# Nanobody variants against a ureidoglycine aminohydrolase cupin protein

The target was an (S)-ureidoglycine aminohydrolase cupin domain-containing protein from the Terrabacteria group, or possibly one domain of it.

Target sequence: MASMIRRNFDNPEETRPVSAGMGQVELVNLDSGPVGRATFLPGWKWSDHVKPIAKTDSCMVQHVGYTVSGRIKVVMDDGEEAEFGPGDFGIIPPGHDAWVLGDEPYVFIDWQGMADYAKPKE

Starting nanobody: QVQLVESGGGLVQAGGSLRLSCAASGFTSPILFMAWFRRAPGKEREFVAAISVSNGETFYTDSVKGRFTISRDHAKNTVSLQMNSLRPEDTAVYYCATGVKGSLRYYWGQGTRVTVSA

Predicted starting complex, target first:
């Protein structure tokens, strides 16, 4: 058994399309848990594109991650707002909406919240 | 050569209608969805509407719901945006965009200008 684990998002263990191709999540598995790379195109908004699948009033997934490129706006249920851009590390608690800003894709690496993100309910 | 060509822009009075069209050609990968964006003077380009190629599902920004209708012609690889009940704040350059399989970015048209006078 190897003591090191190497994964690459060019060969993900799962690719989950979102919103007819306006987004996707790529997953790799490490011993510490799954890591996702989310890519959301301009026009993507959680409440439009993920809410029908998640069936919750807002996103209830905690995200801990890093913004690779693009910009996203996040609004918490209590009204707190933030924008995340390239180089930002952050925690986004449960209870939020979010949407891509500008006209470039938003790319985000998430260490915690992507294993069941946007999965269709059975 | 990948090409998106918009048409149908022009000057219209408030309350009027316009129909925009966009023809896509030269794509070697399957188109997954087609979309319209717009940029008003002094503002960032914003999403207006999109339609999925595979199932016809449509998405609209809130400010245009009930007034704009996106539709697609399979035979001509063409998307249209029927814009009714136009308001001066709809004044913008409207851009056609496509997302294709294997690419996580938009291909953009050159834009067509819509001016809505009071």
């Amino acid at each position: 058994m190897a003591s090191m684990i190497r994964r690459n998002f060019d060969n993900p263990e799962e690719t989950r399309p979102v919103s007819a191709g306006m987004g996707q999540v790529e997953l790799v598995n490490l011993d510490s848990g799954p890591v996702g790379r989310a890519t959301f195109l301009p026009g993507w908004k959680w409440s439009d594109h993920v809410k029908p699948i998640a069936k919750t009033d807002s996103c209830m997934v905690q995200h801990v991650g890093y913004t690779v490129s693009g910009r996203i706006k996040v609004v918490m249920d209590d009204g707190e707002e933030a924008e995340f851009g390239p180089g930002d590390f952050g925690i986004i608690p449960p209870g939020h909406d979010a949407w891509v800003l500008g006209d470039e894709p938003y790319v985000f690496i998430d260490w915690q919240g992507m294993a069941d993100y946007a999965k269709p309910k059975e | 050569q990948v090409q998106l060509v918009e048409s149908g822009g022009g000057l219209v009075q408030a309350g009027g209608s316009l129909r925009l069209s966009c023809a896509a050609s030269g794509f070697t990968s399957p188109i997954l969805f087609m979309a319209w964006f717009r940029r008003a003077p002094g503002k960032e380009r914003e999403f207006v509407a999109a339609i999925s190629v595979s199932n016809g599902e449509t998405f609209y920004t809130d400010s245009v719901k009930g007034r704009f209708t996106i539709s697609r012609d399979h035979a001509k690889n063409t998307v249209s945006l029927q814009m009714n009940s136009l308001r001066p704040e709809d004044t913008a350059v409207y851009y056609c965009a496509t997302g294709v399989k294997g690419s996580l970015r938009y291909y953009w048209g050159q834009g067509t200008r819509v001016t809505v006078s009071a």

The site consisted largely of target loops: Ala20 and Gly21, Leu41 to Gly43, Arg71, and Gly102, Asp103 and Pro105. Strands contributed Met22 to Gln24 and Thr39, and a helix supplied Asp48 and His49.

Numbering runs sequentially along each chain and follows no antibody scheme. All structures and binding outcomes were computed, not measured. Each candidate carried one substitution in the nanobody and was compared with the working design, the best up to that point.

## The CDR3 and CDR2 loops

Arg105Ile, in CDR3, was predicted to weaken binding. It exchanged a positive charge for a branched hydrocarbon, but neither this candidate nor the starting nanobody could be placed reliably on the target, so contacts offered no explanation.

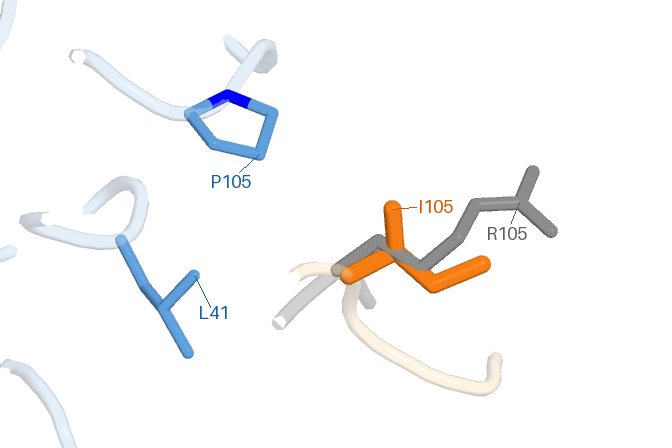
Arg105Ile, with the old side chain in gray, the new one in orange, and target Leu41 and Pro105 in blue. These views use one predicted model apiece and draw its polar contacts as dashes; some don't hold up in repeat predictions, and the text doesn't count them.

Next door, Leu104Tyr was predicted to diminish binding. A larger aromatic side chain replaced an aliphatic one, and the docking remained uncertain.

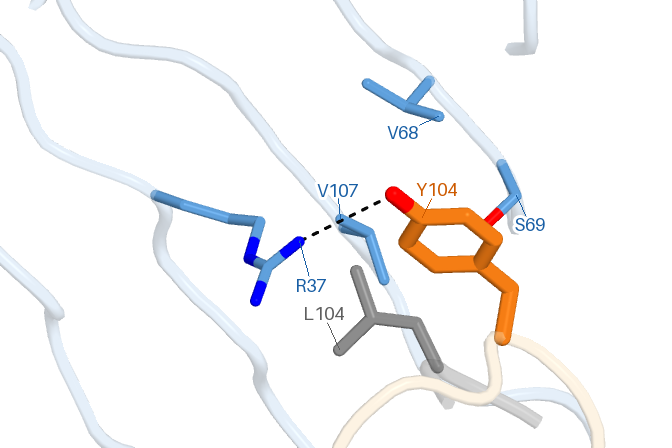
Leu104Tyr with target Arg37, Val68, Ser69 and Val107, the old binder overlaid on the new pose.

In CDR2, Phe59Arg was predicted to weaken binding. A flat hydrophobic ring gave way to a flexible cation, again without a dependable model of the complex.

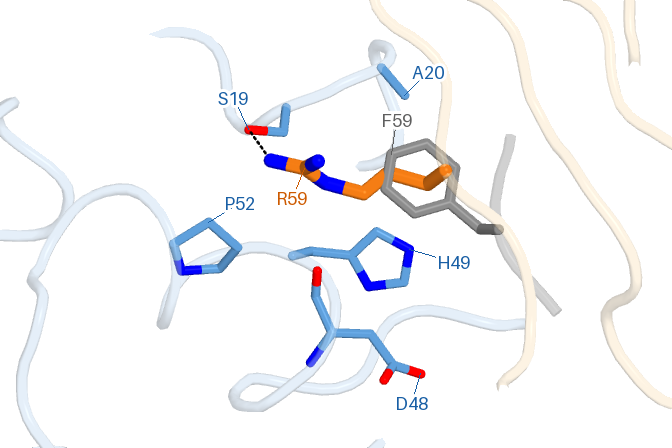
Phe59Arg with target Ser19, Ala20, Asp48, His49 and Pro52.

The CDR3 substitution Tyr106Phe was predicted to diminish binding. Only the hydroxyl was removed, which suggested that it mattered, although no partner could be assigned to it.

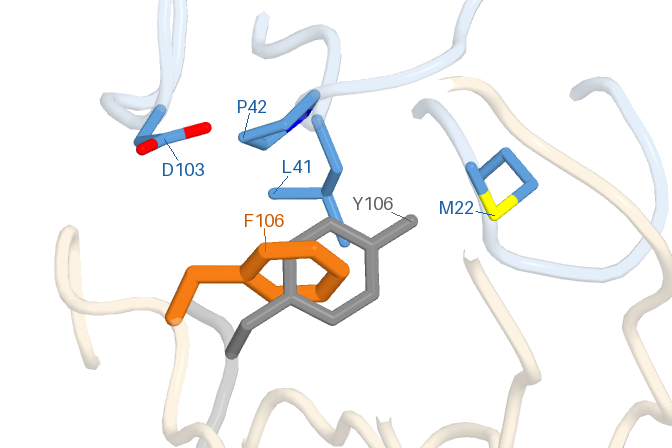
Tyr106Phe with target Met22, Leu41, Pro42 and Asp103.

Reversing a CDR3 charge with Arg105Asp was predicted to weaken binding. With the orientation unresolved, the loss could not be traced to any particular target charge.

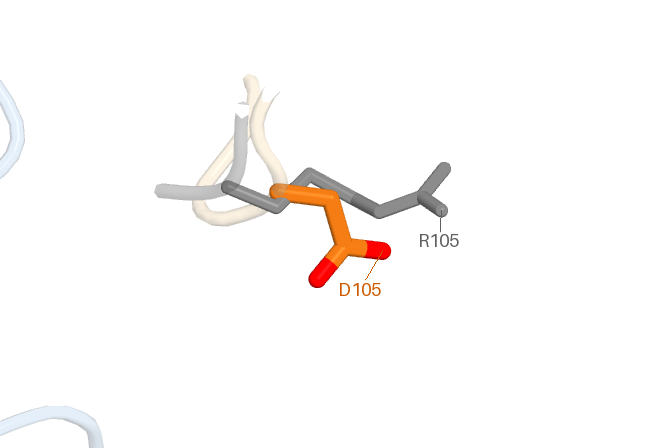
Arg105Asp, the old binder overlaid on the new pose, with no target residue near enough to draw.

Ser52Lys, in CDR2, was predicted to diminish binding. Lysine added both length and charge, and the placement was too doubtful to implicate either.

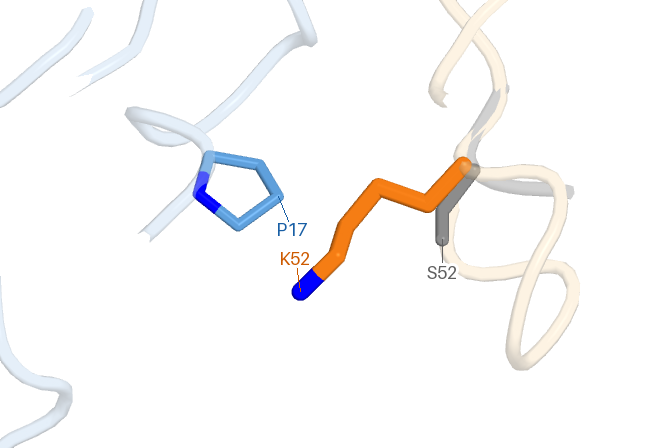
Ser52Lys with target Pro17, the old binder overlaid on the new pose.

Back in CDR3, Leu104Pro was predicted to weaken binding. Proline restricts the backbone and removes an amide hydrogen, so it may have distorted the loop, but there were no trustworthy contacts to check.

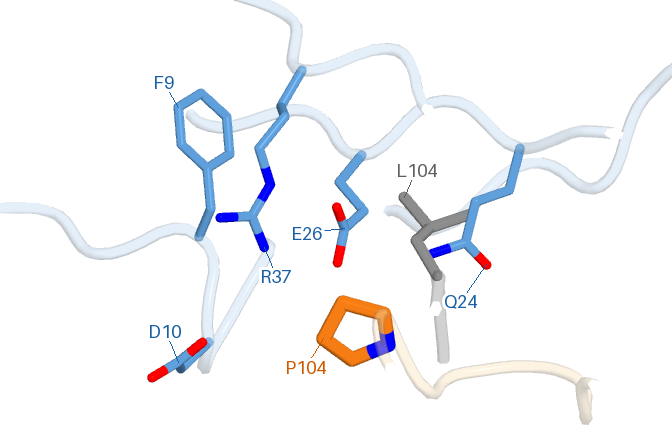
Leu104Pro with target Phe9, Asp10, Gln24, Glu26 and Arg37, the old binder overlaid on the new pose.

For Tyr106His, the prediction was diminished binding. The smaller, more polar ring left the docking unsettled.

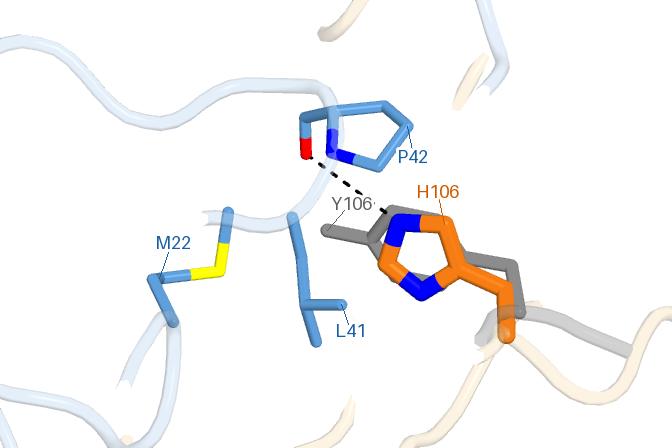
Tyr106His with target Met22, Leu41 and Pro42.

Leu104Arg was predicted to weaken binding as well. It put a charge in place of a hydrophobic side chain and yielded no interpretable interface. The starting nanobody remained the working design.

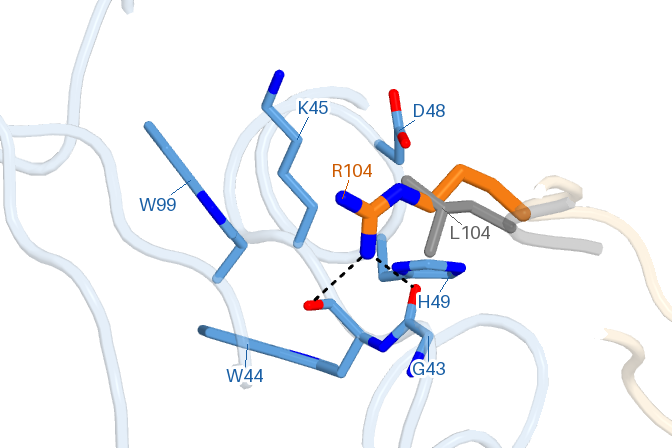
Leu104Arg with target Gly43, Trp44, Lys45, Asp48, His49 and Trp99, the old binder overlaid on the new pose.

Asn55Asp, in CDR2, was predicted to strengthen binding and was carried forward. The nanobody could now be placed on the target, yet Asp55 made no persistent contact with it. Replacing an amide with a similarly sized carboxylate may have acted through loop conformation or overall charge, but the contacts did not explain the gain.

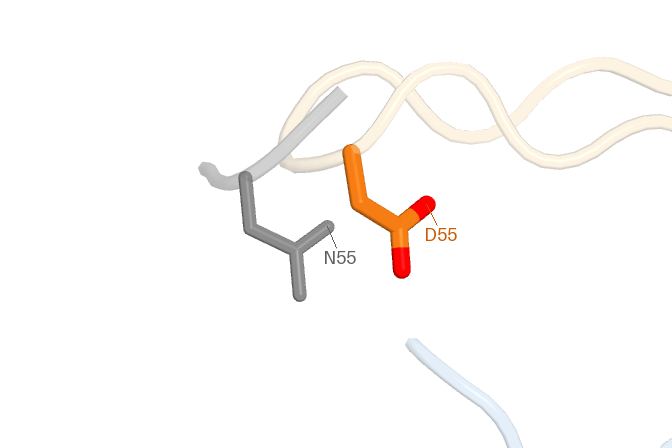
Asn55Asp, with no target residue near enough to draw.

## CDR1 and the target's Gly21 loop

Phe33Val, in CDR1, was predicted to boost binding, and it joined Asp55 in the working design. Phenylalanine had rested against target Gly21, Met22 and Leu41. Valine kept Gly21 and Met22 and gave up Leu41, while the neighboring binder residue Leu32 gained contact with Gly21. Because glycine has no side chain, a partner can approach its backbone closely, and the smaller valine probably let CDR1 do so.

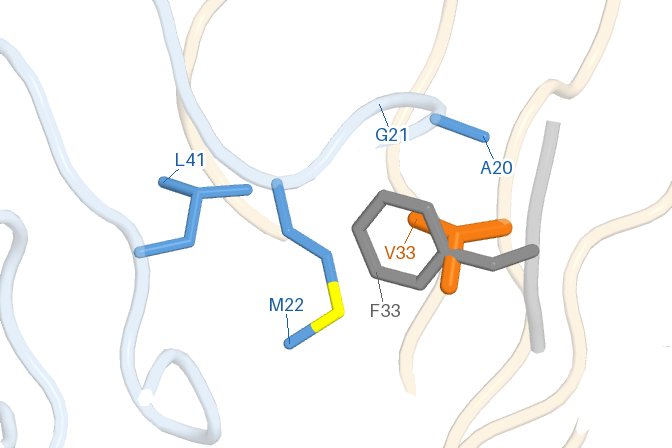
Phe33Val with target Ala20, Gly21, Met22 and Leu41.

## Around the target's His49 helix and Leu41 loop

Phe59Thr was predicted to weaken binding. The CDR2 ring had lain against target Asp48 and His49, whereas threonine touched Ala20 and His49 and hydrogen-bonded to the latter. The nanobody shifted, bringing its Phe47 onto target Met22 and its Ser52 onto Ala20. In exchange, binder Leu32 left Gly21, Val33 left Met22, and the salt bridge from binder Glu44 to target Arg71 broke. The new contacts apparently did not repay those losses.

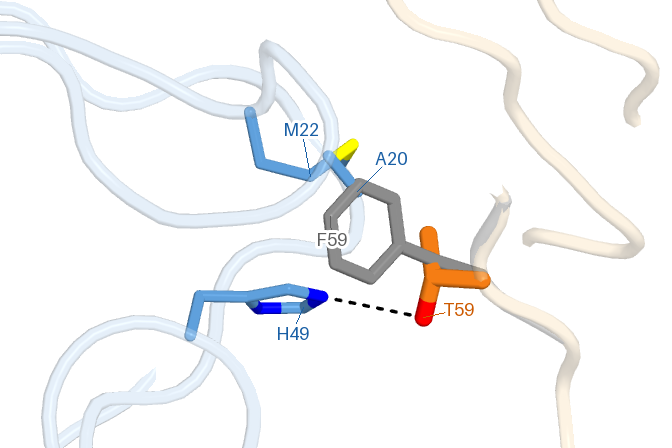
Phe59Thr with target Ala20, Met22 and His49, the old binder overlaid on the new pose.

Arg105Val was predicted to leave binding essentially unchanged, and arginine stayed. Both side chains only grazed target Leu41 and Pro105, as expected of a peripheral position. Such light contact did not explain why isoleucine and aspartate had fared worse in the starting nanobody.

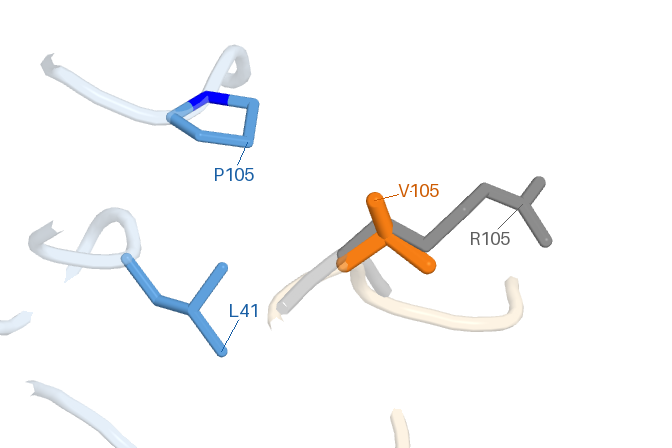
Arg105Val with target Leu41 and Pro105.

The CDR2 substitution Ser52Phe was predicted to diminish binding. Serine had merely brushed target Ala20, while phenylalanine pressed against Ser19, Ala20, Met22 and His49. The added contact did not account for the loss, but since lysine had also been unfavorable, this position may have had little room for a large side chain.

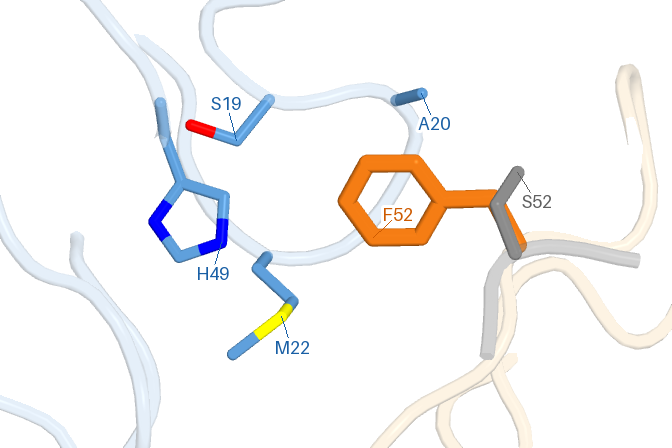
Ser52Phe with target Ser19, Ala20, Met22 and His49.

In CDR3, Tyr106Met was predicted to weaken binding sharply. Tyrosine had covered target Leu41 and Pro42 and hydrogen-bonded to the Pro42 backbone. Methionine kept that packing and reached Pro105 too, but the hydrogen bond vanished, as did the salt bridge between binder Glu44 and target Arg71. Together with the phenylalanine and histidine results, this suggested that the site favored a ring holding a hydroxyl at just the distance needed to reach the backbone carbonyl.

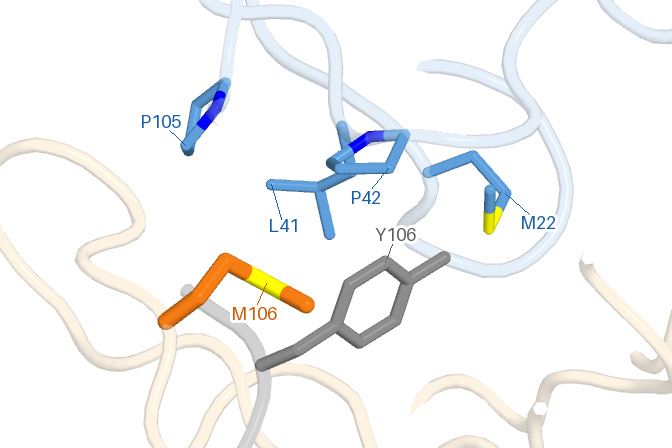
Tyr106Met with target Met22, Leu41, Pro42 and Pro105.

## CDR3 and CDR1 along target Ala20 to Gln24

Gly99Ser, in CDR3, was predicted to strengthen binding and entered the working design. Glycine had made no lasting contact, whereas serine hydrogen-bonded to the backbone of target Gly21. Binder Leu32 also gained contact with target Ala20, and Leu104 with Gly21. A short polar side chain suits exposed backbone, and replacing a flexible glycine may also have steadied CDR3.

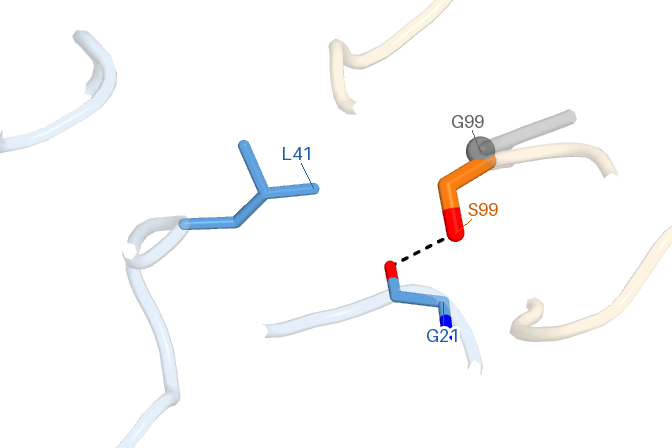
Gly99Ser with target Gly21 and Leu41.

Val33Phe, which restored the starting CDR1 residue, was predicted to diminish binding. The ring added target Ala20 to valine's contacts with Gly21 and Met22. However, binder Leu32 lost both Ala20 and Gly21, and Ser99 lost its hydrogen bond. Valine was thus preferred with either glycine or serine at position 99, probably because the bulkier ring held its neighbors off the target loop.

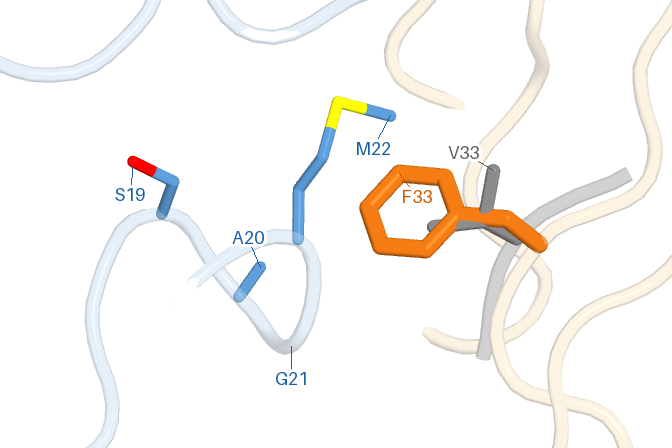
Val33Phe with target Ser19, Ala20, Gly21 and Met22.

With Leu104Ser, binding was predicted to weaken. Leucine had nestled against target Gly21, Met22, Gly23, Gln24, Thr39 and Leu41. Serine only skimmed Thr39, Leu41 and Pro105, and binder Leu32 lost its contact with Ala20. Serine was presumably too small to fill the space, and the earlier losses with tyrosine, proline and arginine were consistent with a need for leucine's shape as well as its hydrophobicity.

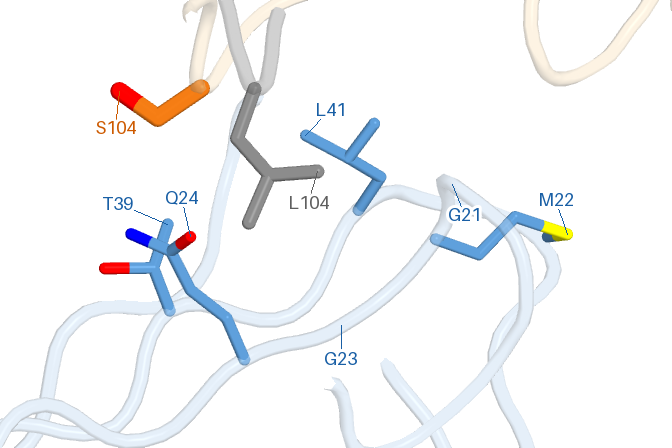
Leu104Ser with target Gly21, Met22, Gly23, Gln24, Thr39 and Leu41.

## The whole interface

The best design was Phe33Val + Asn55Asp + Gly99Ser. It was predicted to bind far more strongly than the starting nanobody, and its interface was modeled with confidence.

Final sequence: QVQLVESGGGLVQAGGSLRLSCAASGFTSPILVMAWFRRAPGKEREFVAAISVSDGETFYTDSVKGRFTISRDHAKNTVSLQMNSLRPEDTAVYYCATSVKGSLRYYWGQGTRVTVSA

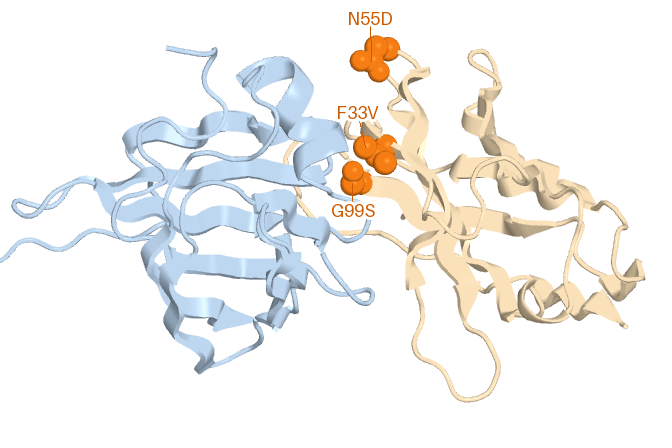
The final complex, with the target in pale blue, the nanobody in pale orange, and side chains that differ from the start as orange spheres.

The predictions favored a binder that fitted closely around the target's Gly21 and Leu41 loops. In CDR3, that meant leucine at 104 for broad packing, tyrosine at 106 for both packing and a hydrogen bond to the Pro42 backbone, and a small polar serine at 99 for the Gly21 backbone. In CDR1, a compact valine at 33 appeared to let Leu32 reach the target. In CDR2, the preferences were an aromatic ring at 59 against the target helix, a small residue at 52, and aspartate at 55, the last for no evident structural reason.

The nanobody framework completed the modeled interface, although no substitution tested it. Its Glu44 and Arg45 formed salt bridges with target Arg71 and Asp103, respectively. Binder Phe37 lay against target Pro42 and Asp103, Phe47 against Gly43, and Trp108 against Asp103.

The predictions argued against bulk at binder positions 33 and 52, and against every replacement tried for Phe59, Leu104 and Tyr106, while changing Arg105 brought no gain. Extra contacts at one position were a poor trade when they came at the cost of the backbone hydrogen bonds or the packing around target Gly21.